# Nanobody substitutions against a glutaredoxin

The target is glutaredoxin from Methanobrevibacter sp.

Target sequence: MLKLYSTECPACKMVVKVLEDNNIEFEKITDEDEVLALANRYEIDNVPFAITSDGVVLASSVDIIEFAKKETK

Starting nanobody, numbered sequentially along the chain: QVQLVESGGGVVQPGRSLRLSCAASGSGGSLYKMGWYRQAPGKQRELVASIISATGATNYADSVKGRFTISRDNSKNTMYLQMNSLKPEDTAVYYCYATYDEYDDYGILQGRLYWGQGTQVTVSS

Predicted starting complex, target first:
């Protein structure tokens, strides 16, 4: 299951809609302390970001959108 | 590109006050949120306070509620953290951060994160 780290910003809301429209199962994590700590640890400079069940980091909105489209076929 | 510069840290006695500033410079995106986190030696970093630019909505860690106040001066693009009734456990490096609504090279909306360099706050008798 994809984990989506979100601050509920406009970009985060847009990415959530893309995931839902493509029927991607995901867990949304919005605890600000957790989101920012993980972003800092992975040196990610974007929200939202995501981690796949395989541990692949999707560090940008476009990476998440491309992931969703490939999973949908 | 946005740069964040913190100031206002120092050494103070318990019960005293400090005011931290975080000045944002640069252009491009639209500011969404600013905030502070802190990290004491040997401890995990923790969120202290944040403020949403458009609404002024604030969020505070329980450990600082009633003592710290986050605010923003729109005319100077500067965020402040007023820290009153300081305690030794408030000793840490304080970092500001900001998120901006920006478009990438593909025209896709993203929330860009910016981090400051940190300012030391020491509360010691």
């Amino acid at each position: 299951m994809l984990k989506l780290y979100s601050t509920e910003c406009p970009a985060c809301k847009m990415v959530v809609k893309v995931l839902e429209d493509n029927n991607i199962e995901f867990e949304k994590i919005t605890d600000e302390d957790e989101v920012l700590a993980l972003a800092n640890r992975y040196e990610i400079d974007n929200v939202p970001f995501a981690i796949t069940s395989d541990g692949v980091v999707l560090a940008s909105s476009v990476d998440i959108i491309e992931f969703a489209k490939k999973e949908t076929k | 590109q946005v740069q964040l510069v913190e100031s206002g840290g120092g050494v103070v006695q318990p019960g005293r006050s400090l005011r931290l500033s975080c000045a944002a410079s640069g252009s491009g995106g639209s500011l969404y949120k600013m905030g502070w986190y802190r990290q004491a030696p040997g401890k995990q970093r923790e969120l202290v306070a944040s403020i949403i630019s458009a609404t002024g909505a604030t969020n505070y860690a329980d450990s600082v509620k009633g003592r710290f106040t986050i605010s923003r001066d729109n005319s100077k693009n500067t965020m402040y953290l007023q820290m009153n009734s300081l305690k030794p456990e408030d000793t840490a490096v304080y970092y500001c951060y900001a998120t901006y609504d920006e478009y990438d090279d593909y025209g896709i909306l993203q929330g860009r994160l910016y981090w400051g360099q940190g300012t030391q706050v020491t509360v010691s008798s």

Every structure and binding outcome here comes from computation, not experiment.

## Thr99 to Leu

Would Thr99 to Leu tighten or loosen the predicted grip on the target? Tighten it. In the binder's CDR3, threonine only grazes the target's Val47, whereas leucine packs against both Val47 and Thr7. This spot probably prefers a nonpolar side chain. The variant becomes the parent sequence.

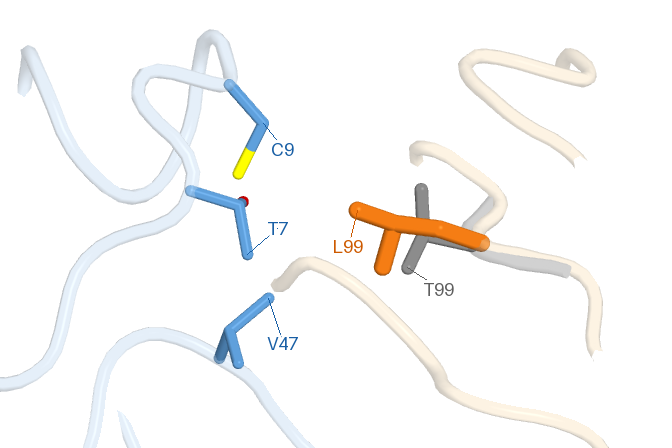
Thr99 to Leu beside target Thr7, Cys9 and Val47, with the old side chain gray, the new one orange and the target's residues blue. In every panel, a dashed line is a polar contact in that particular model; the text goes by what most predictions agree on, which may be fewer bonds.

## Asp101 to Phe

With Asp101 to Phe, would the modelled complex be more or less stable? Much less stable. Both CDR3 side chains rest on the target's Pro10, but the binder's Tyr32 loses its hydrogen bond to the backbone of target Glu8, and Leu99 leaves target Thr7. In this parent, the ring may unsettle its neighbors.

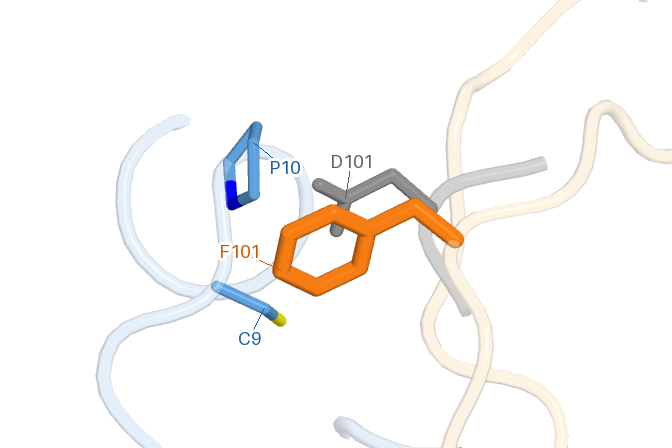
Asp101 to Phe beside target Cys9 and Pro10.

## Tyr32 to Val, Ser50 to Lys, Tyr97 to Ile

True or false: these three substitutions would favor predicted binding. False; they strongly disfavor it. In CDR1, valine keeps tyrosine's contact with target Cys9 but loses Pro10 and the Glu8 bond. Lys50 forms a salt bridge with target Glu32, while Ile97 cannot keep tyrosine's hydrogen bond to it. No single substitution can be blamed.

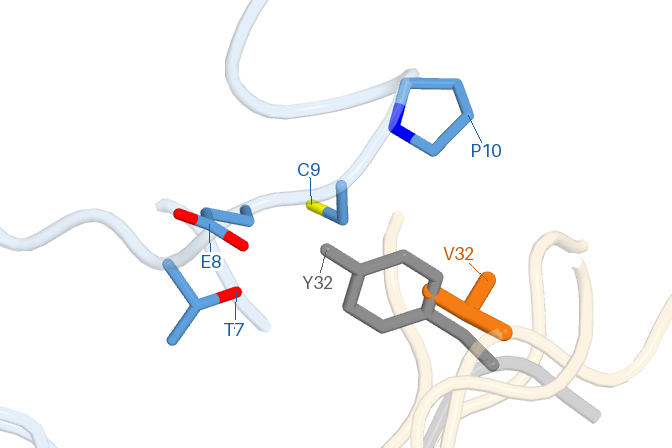
Tyr32 to Val beside target Thr7, Glu8, Cys9 and Pro10.

## Tyr32 to Ile, Leu109 to Tyr, Gly111 to Arg

Is tighter or looser binding predicted for this trio? Far looser, with no reliable placement on the target. In the parent, Leu109 packs against target Pro10 and Ala11, and Gly111 bonds backbone to backbone with target Val47. Larger side chains may not fit there, though Tyr32's contacts are also at stake.

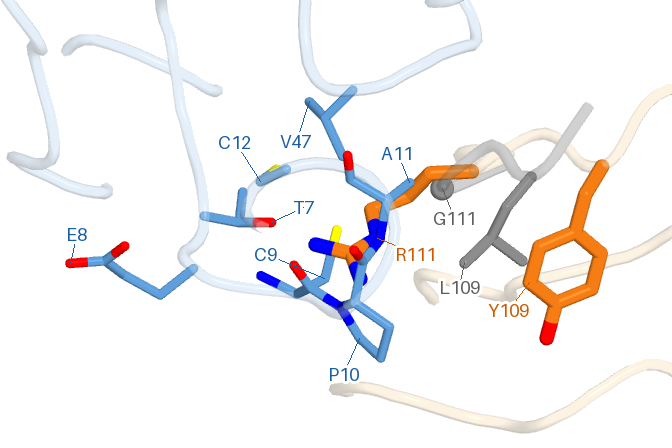
Gly111 to Arg and Leu109 to Tyr, laid onto the parent's pose near target Cys9, Pro10, Ala11 and Val47.

## Tyr97 to Thr

If the binder carried Tyr97 to Thr, would predicted binding get stronger? No, it would weaken. Tyrosine hydrogen-bonds to target Glu32 and packs against Leu36, while the shorter threonine holds neither. The binder's Tyr32 also loses its Glu8 bond and Pro10 contact on the target.

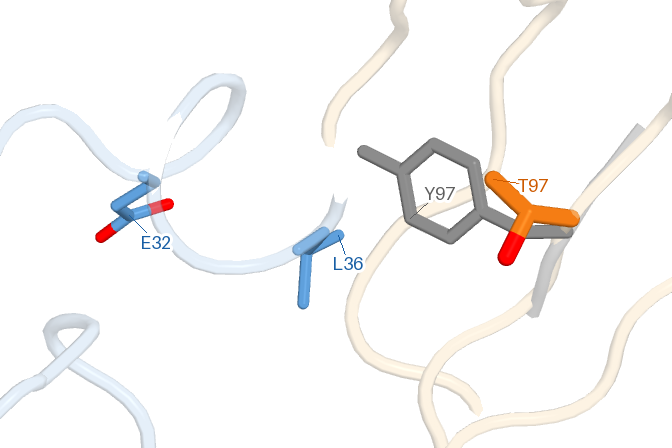
Tyr97 to Thr beside target Glu32 and Leu36.

## Ser50 to Arg

Would Ser50 to Arg tighten or loosen the modelled grip? Loosen it. This CDR2 position trades a hydrogen bond with target Glu32 for a salt bridge, but the binder's Lys33 and Leu47 stop packing against that glutamate. The long side chain may crowd them out.

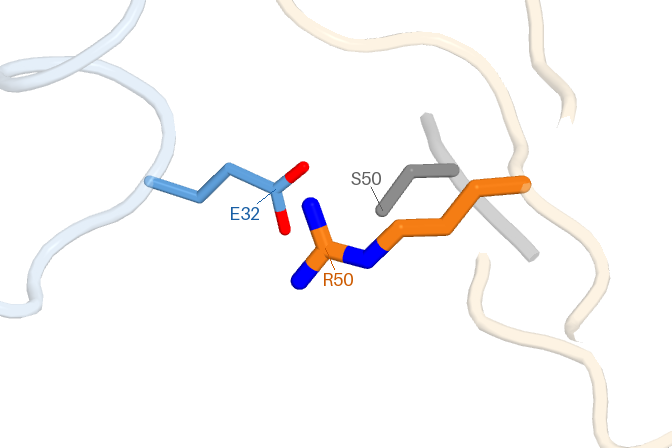
Ser50 to Arg beside target Glu32.

## Arg112 to Asn

With Arg112 to Asn, would the predicted complex be more or less stable? Less stable. Arginine lies against the target's Asp45, while asparagine only brushes Asp45 and Asn46. A long, positive side chain plausibly suits this acidic spot better.

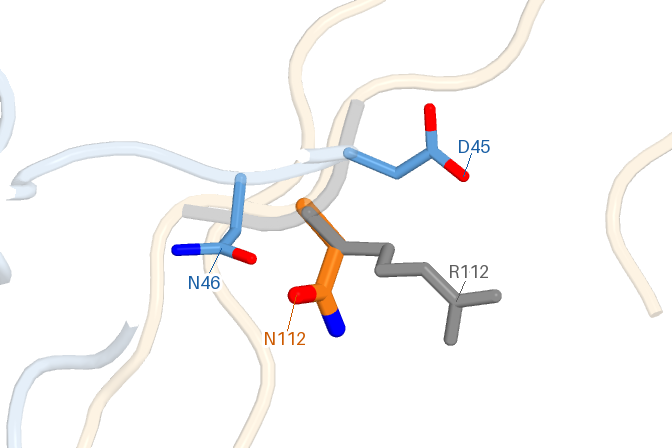
Arg112 to Asn beside target Asp45 and Asn46.

## Tyr32 to Thr, Ser50 to Gln, Leu99 to Gln

True or false: this combination would favor modelled binding. False; it is heavily disfavored. Gln50 keeps a hydrogen bond to target Glu32, but Thr32 makes no lasting contact, and polar Gln99 merely skims target Thr7 and Val47, where leucine packed. Either loss could contribute.

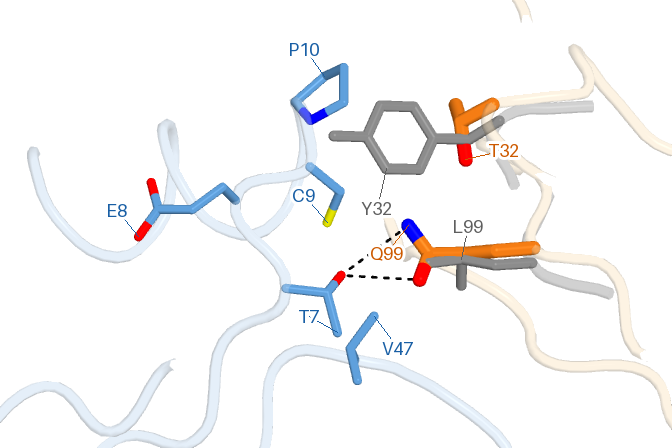
Leu99 to Gln and Tyr32 to Thr beside target Thr7, Glu8, Cys9, Pro10 and Val47.

## Tyr32 to Ile, Ile108 to Trp, Gln110 to Asp

Should we expect tighter or looser binding from these three? Much looser, and the binder's position becomes uncertain. In the parent, Ile108 packs against target Val62 and Gln110 hydrogen-bonds to target Asn46. Added bulk, added charge or the missing tyrosine could each be responsible.

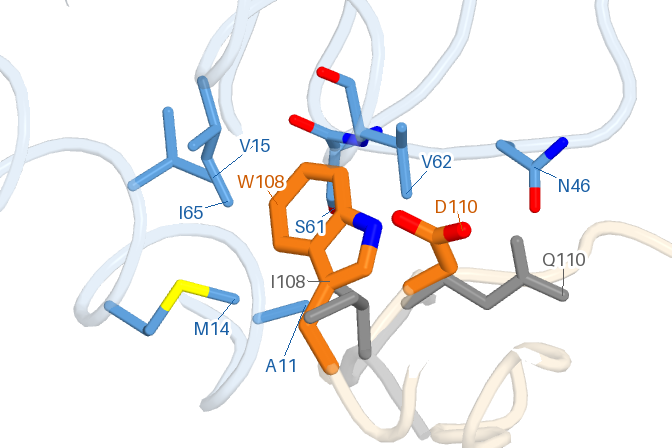
Ile108 to Trp and Gln110 to Asp, laid onto the parent's pose near target Met14, Asn46, Ser61 and Val62.

## Leu99 to Val

Would Leu99 to Val make predicted binding stronger? No, it would stay about the same. Valine makes only glancing contact with target Val47, much as threonine did. Since it matches leucine anyway, nonpolar character may matter more here than reach. The parent keeps leucine.

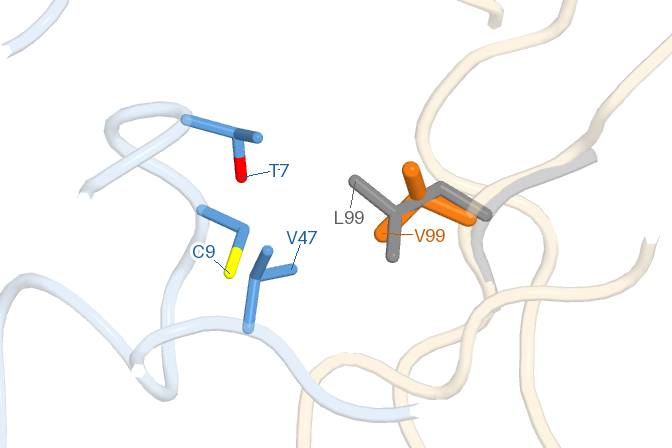
Leu99 to Val beside target Thr7, Cys9 and Val47.

## Ala57 to Lys, Tyr97 to Thr, Asp101 to Phe

Would these substitutions together tighten or loosen the predicted grip? Tighten it. Position 57 in CDR2 has no steady contact before or after, Thr97 gives up target Glu32 and Leu36, and Phe101 stays on target Pro10. The binder's Tyr32 leaves Pro10 and now hydrogen-bonds to target Glu32, perhaps taking over from Tyr97.

Two of these substitutions hurt individually, so their effects seem to depend on context, and none can take the credit alone. All three enter the parent sequence.

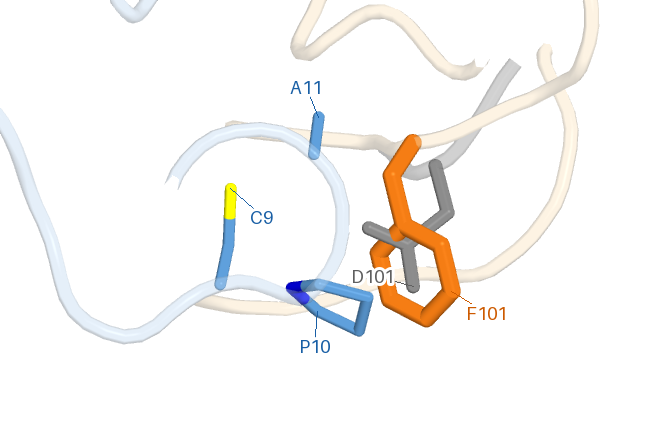
Asp101 to Phe beside target Cys9, Pro10 and Ala11.

## Leu113 to Asn

With Leu113 to Asn, would the computed complex be more or less stable? Far less stable, with no dependable binding pose. In CDR3, leucine packs against target Leu36 and Asp45 while its backbone bonds to that of Asp45. Polar asparagine probably cannot supply the packing that supports this pairing.

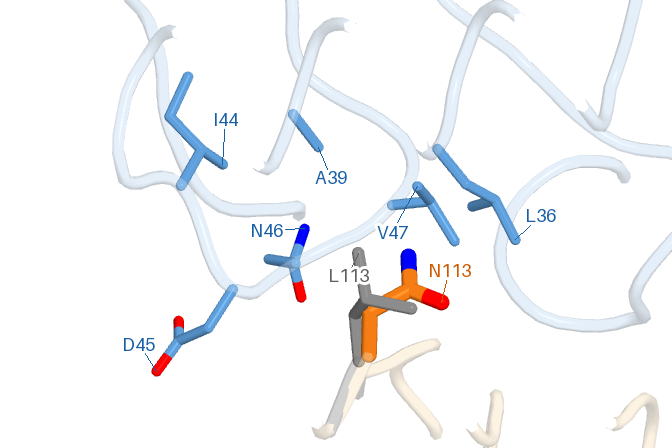
Leu113 to Asn, laid onto the parent's pose near target Leu36, Asp45 and Val47.

## Tyr32 to Ile, Phe101 to His, Leu109 to Asp

True or false: this set would favor predicted binding. False; it disfavors it sharply, and no convincing complex emerges. The parent's Tyr32 spans target Thr7 to Cys9 and Glu32, while Phe101 and Leu109 cover target Pro10. A more polar cover may suit proline poorly, but the three effects cannot be separated.

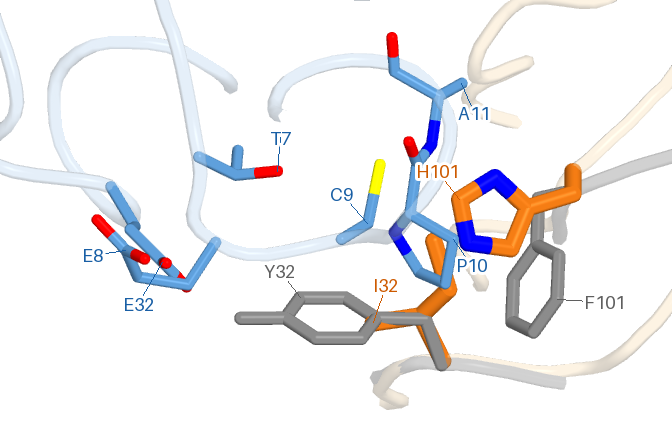
Tyr32 to Ile and Phe101 to His, laid onto the parent's pose near target Glu8, Cys9, Pro10 and Glu32.

## Ile52 to Arg, Asp104 to Tyr, Leu113 to Tyr

Is modelled binding tighter or looser after these changes? Far looser. Positions 52 and 104 go from faint contact to no steady contact. Tyr113 keeps the backbone bond to target Asp45 and reaches target Glu32, but the binder's Tyr32 loses that glutamate, and Lys33 loses its salt bridge to target Asp33. The two tyrosines may compete, although the other substitutions could also matter.

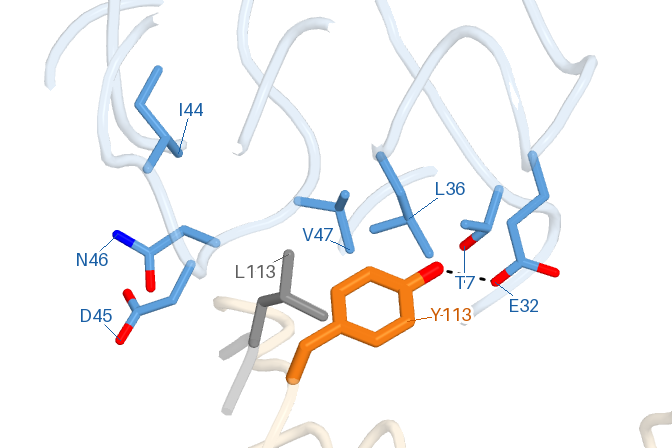
Leu113 to Tyr beside target Glu32, Leu36, Asp45 and Val47.

## Ile52 to Lys, Phe101 to Trp, Gln110 to Asn

If the binder carried these three, would predicted binding get stronger? No, it would weaken greatly. Lys52 gains a salt bridge with target Glu32, and Asn110 gains hydrogen bonds to target Asn46 and Ser61. However, Trp101 sits on target Cys9 instead of Pro10, and the binder's Tyr32 loses target Glu8 and Cys9. The new bonds apparently do not compensate.

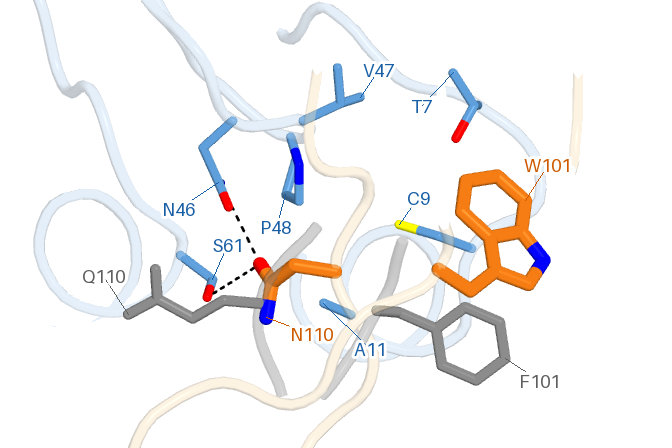
Gln110 to Asn and Phe101 to Trp beside target Cys9, Asn46 and Ser61.

## Met34 to Ser, Ser53 to Glu, Thr55 to Asn

Would this trio tighten or loosen the computed grip? Tighten it. None of these CDR1 and CDR2 positions holds the target before or after, so their own contacts do not explain the gain. Elsewhere, the binder's Ile108 and Leu109 pick up target Met14, and Leu113 picks up target Val47, suggesting an indirect effect. This variant is the new parent sequence.

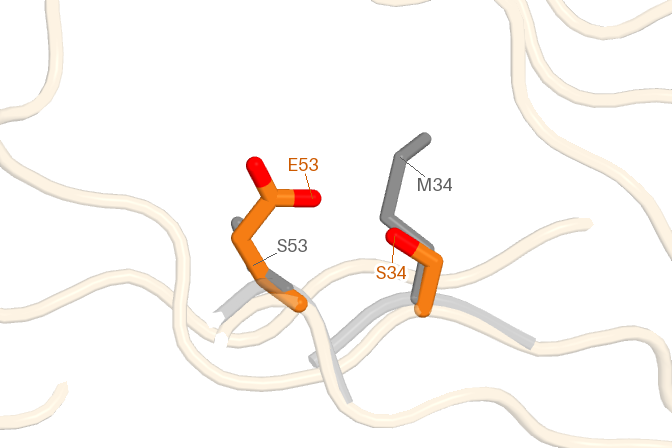
Met34 to Ser and Ser53 to Glu, with no target residue close enough to be drawn.

## Phe101 to Trp

With Phe101 to Trp alone, would the modelled complex be more or less stable? Much less stable. Tryptophan again shifts from target Pro10 to Cys9, and the binder's Tyr32 loses target Thr7 and Glu8. The double ring is probably too large to share this space.

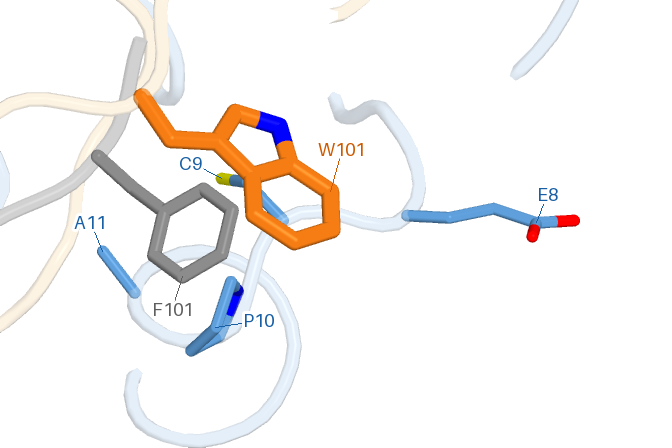
Phe101 to Trp beside target Glu8, Cys9, Pro10 and Ala11.

## Phe101 to Ile

True or false: Phe101 to Ile would favor predicted binding. False; binding is essentially unaffected. Isoleucine keeps target Pro10 and adds Cys9, so an aromatic ring seems unnecessary. The binder's Tyr32 loses its bond to target Glu8 here too, so that loss alone need not be costly. Phenylalanine stays.

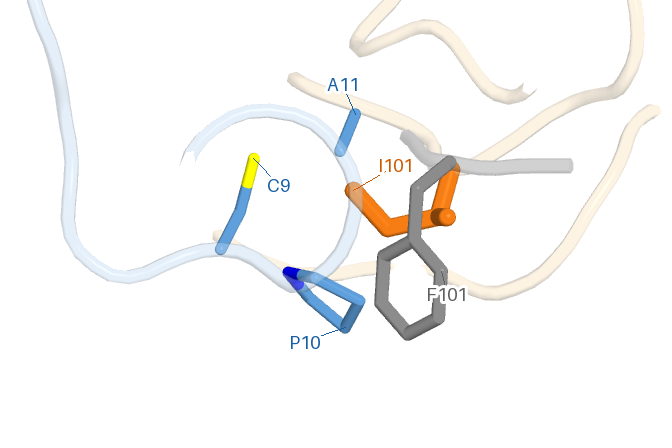
Phe101 to Ile beside target Cys9, Pro10 and Ala11.

## Lys33 to Arg

Is tighter or looser binding predicted after Lys33 to Arg? Much looser. Arginine keeps both of this CDR1 lysine's salt bridges, to target Glu32 and Asp33, and adds packing against Leu36. The binder's Ser50 loses its bond to target Asp33 and Gln44 stops packing against target Arg41, but these changes hardly explain so large a drop.

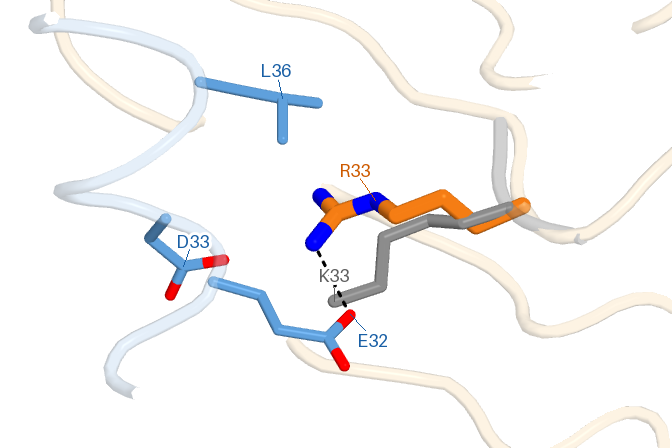
Lys33 to Arg beside target Glu32, Asp33 and Leu36.

## What this target wants from a binder

The best design carries Ser34, Glu53, Asn55, Lys57, Thr97, Leu99 and Phe101. Its modelled interface is confident, and its predicted binding is far better than at the start.

Final sequence: QVQLVESGGGVVQPGRSLRLSCAASGSGGSLYKSGWYRQAPGKQRELVASIIEANGKTNYADSVKGRFTISRDNSKNTMYLQMNSLKPEDTAVYYCTALYFEYDDYGILQGRLYWGQGTQVTVSS

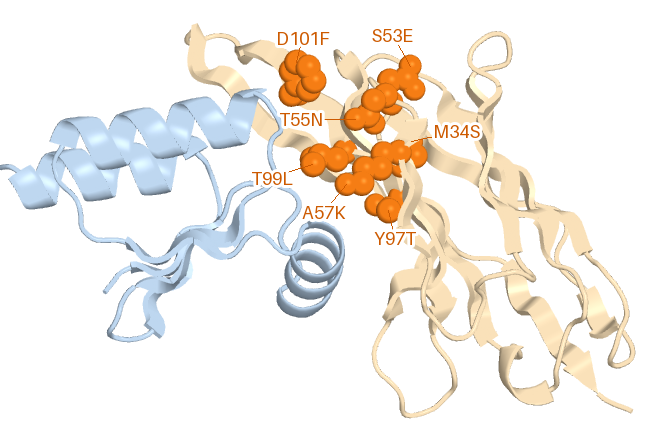
The final complex, with the target pale blue, the binder pale orange and side chains that differ from the start as orange spheres.

The predictions favor nonpolar CDR3 side chains of moderate size: leucine or valine at 99 near target Val47, Leu113 against target Leu36 and Val47, and, in the final setting, phenylalanine or isoleucine at 101 on target Pro10. The binder's Ile108 and Leu109 extend this cover to target Met14, while Gly111 and Leu113 pair with the target's backbone. Arginine is preferred to asparagine at 112.

At the target's acidic Glu32 and Asp33, the models favor keeping the binder's Tyr32, Lys33 and small Ser50. Every variant lacking Tyr32 fares far worse, though each carries other substitutions too. Framework residues Tyr37, Gln44, Arg45, Leu47 and Trp115 complete the interface along the target's helix from Asp33 to Arg41.

The predictions argue against tryptophan at 101, asparagine at 113 and arginine at 33 or 50. An extra salt bridge is no guarantee of improvement, and a substitution that hurts alone can still belong to a favorable combination.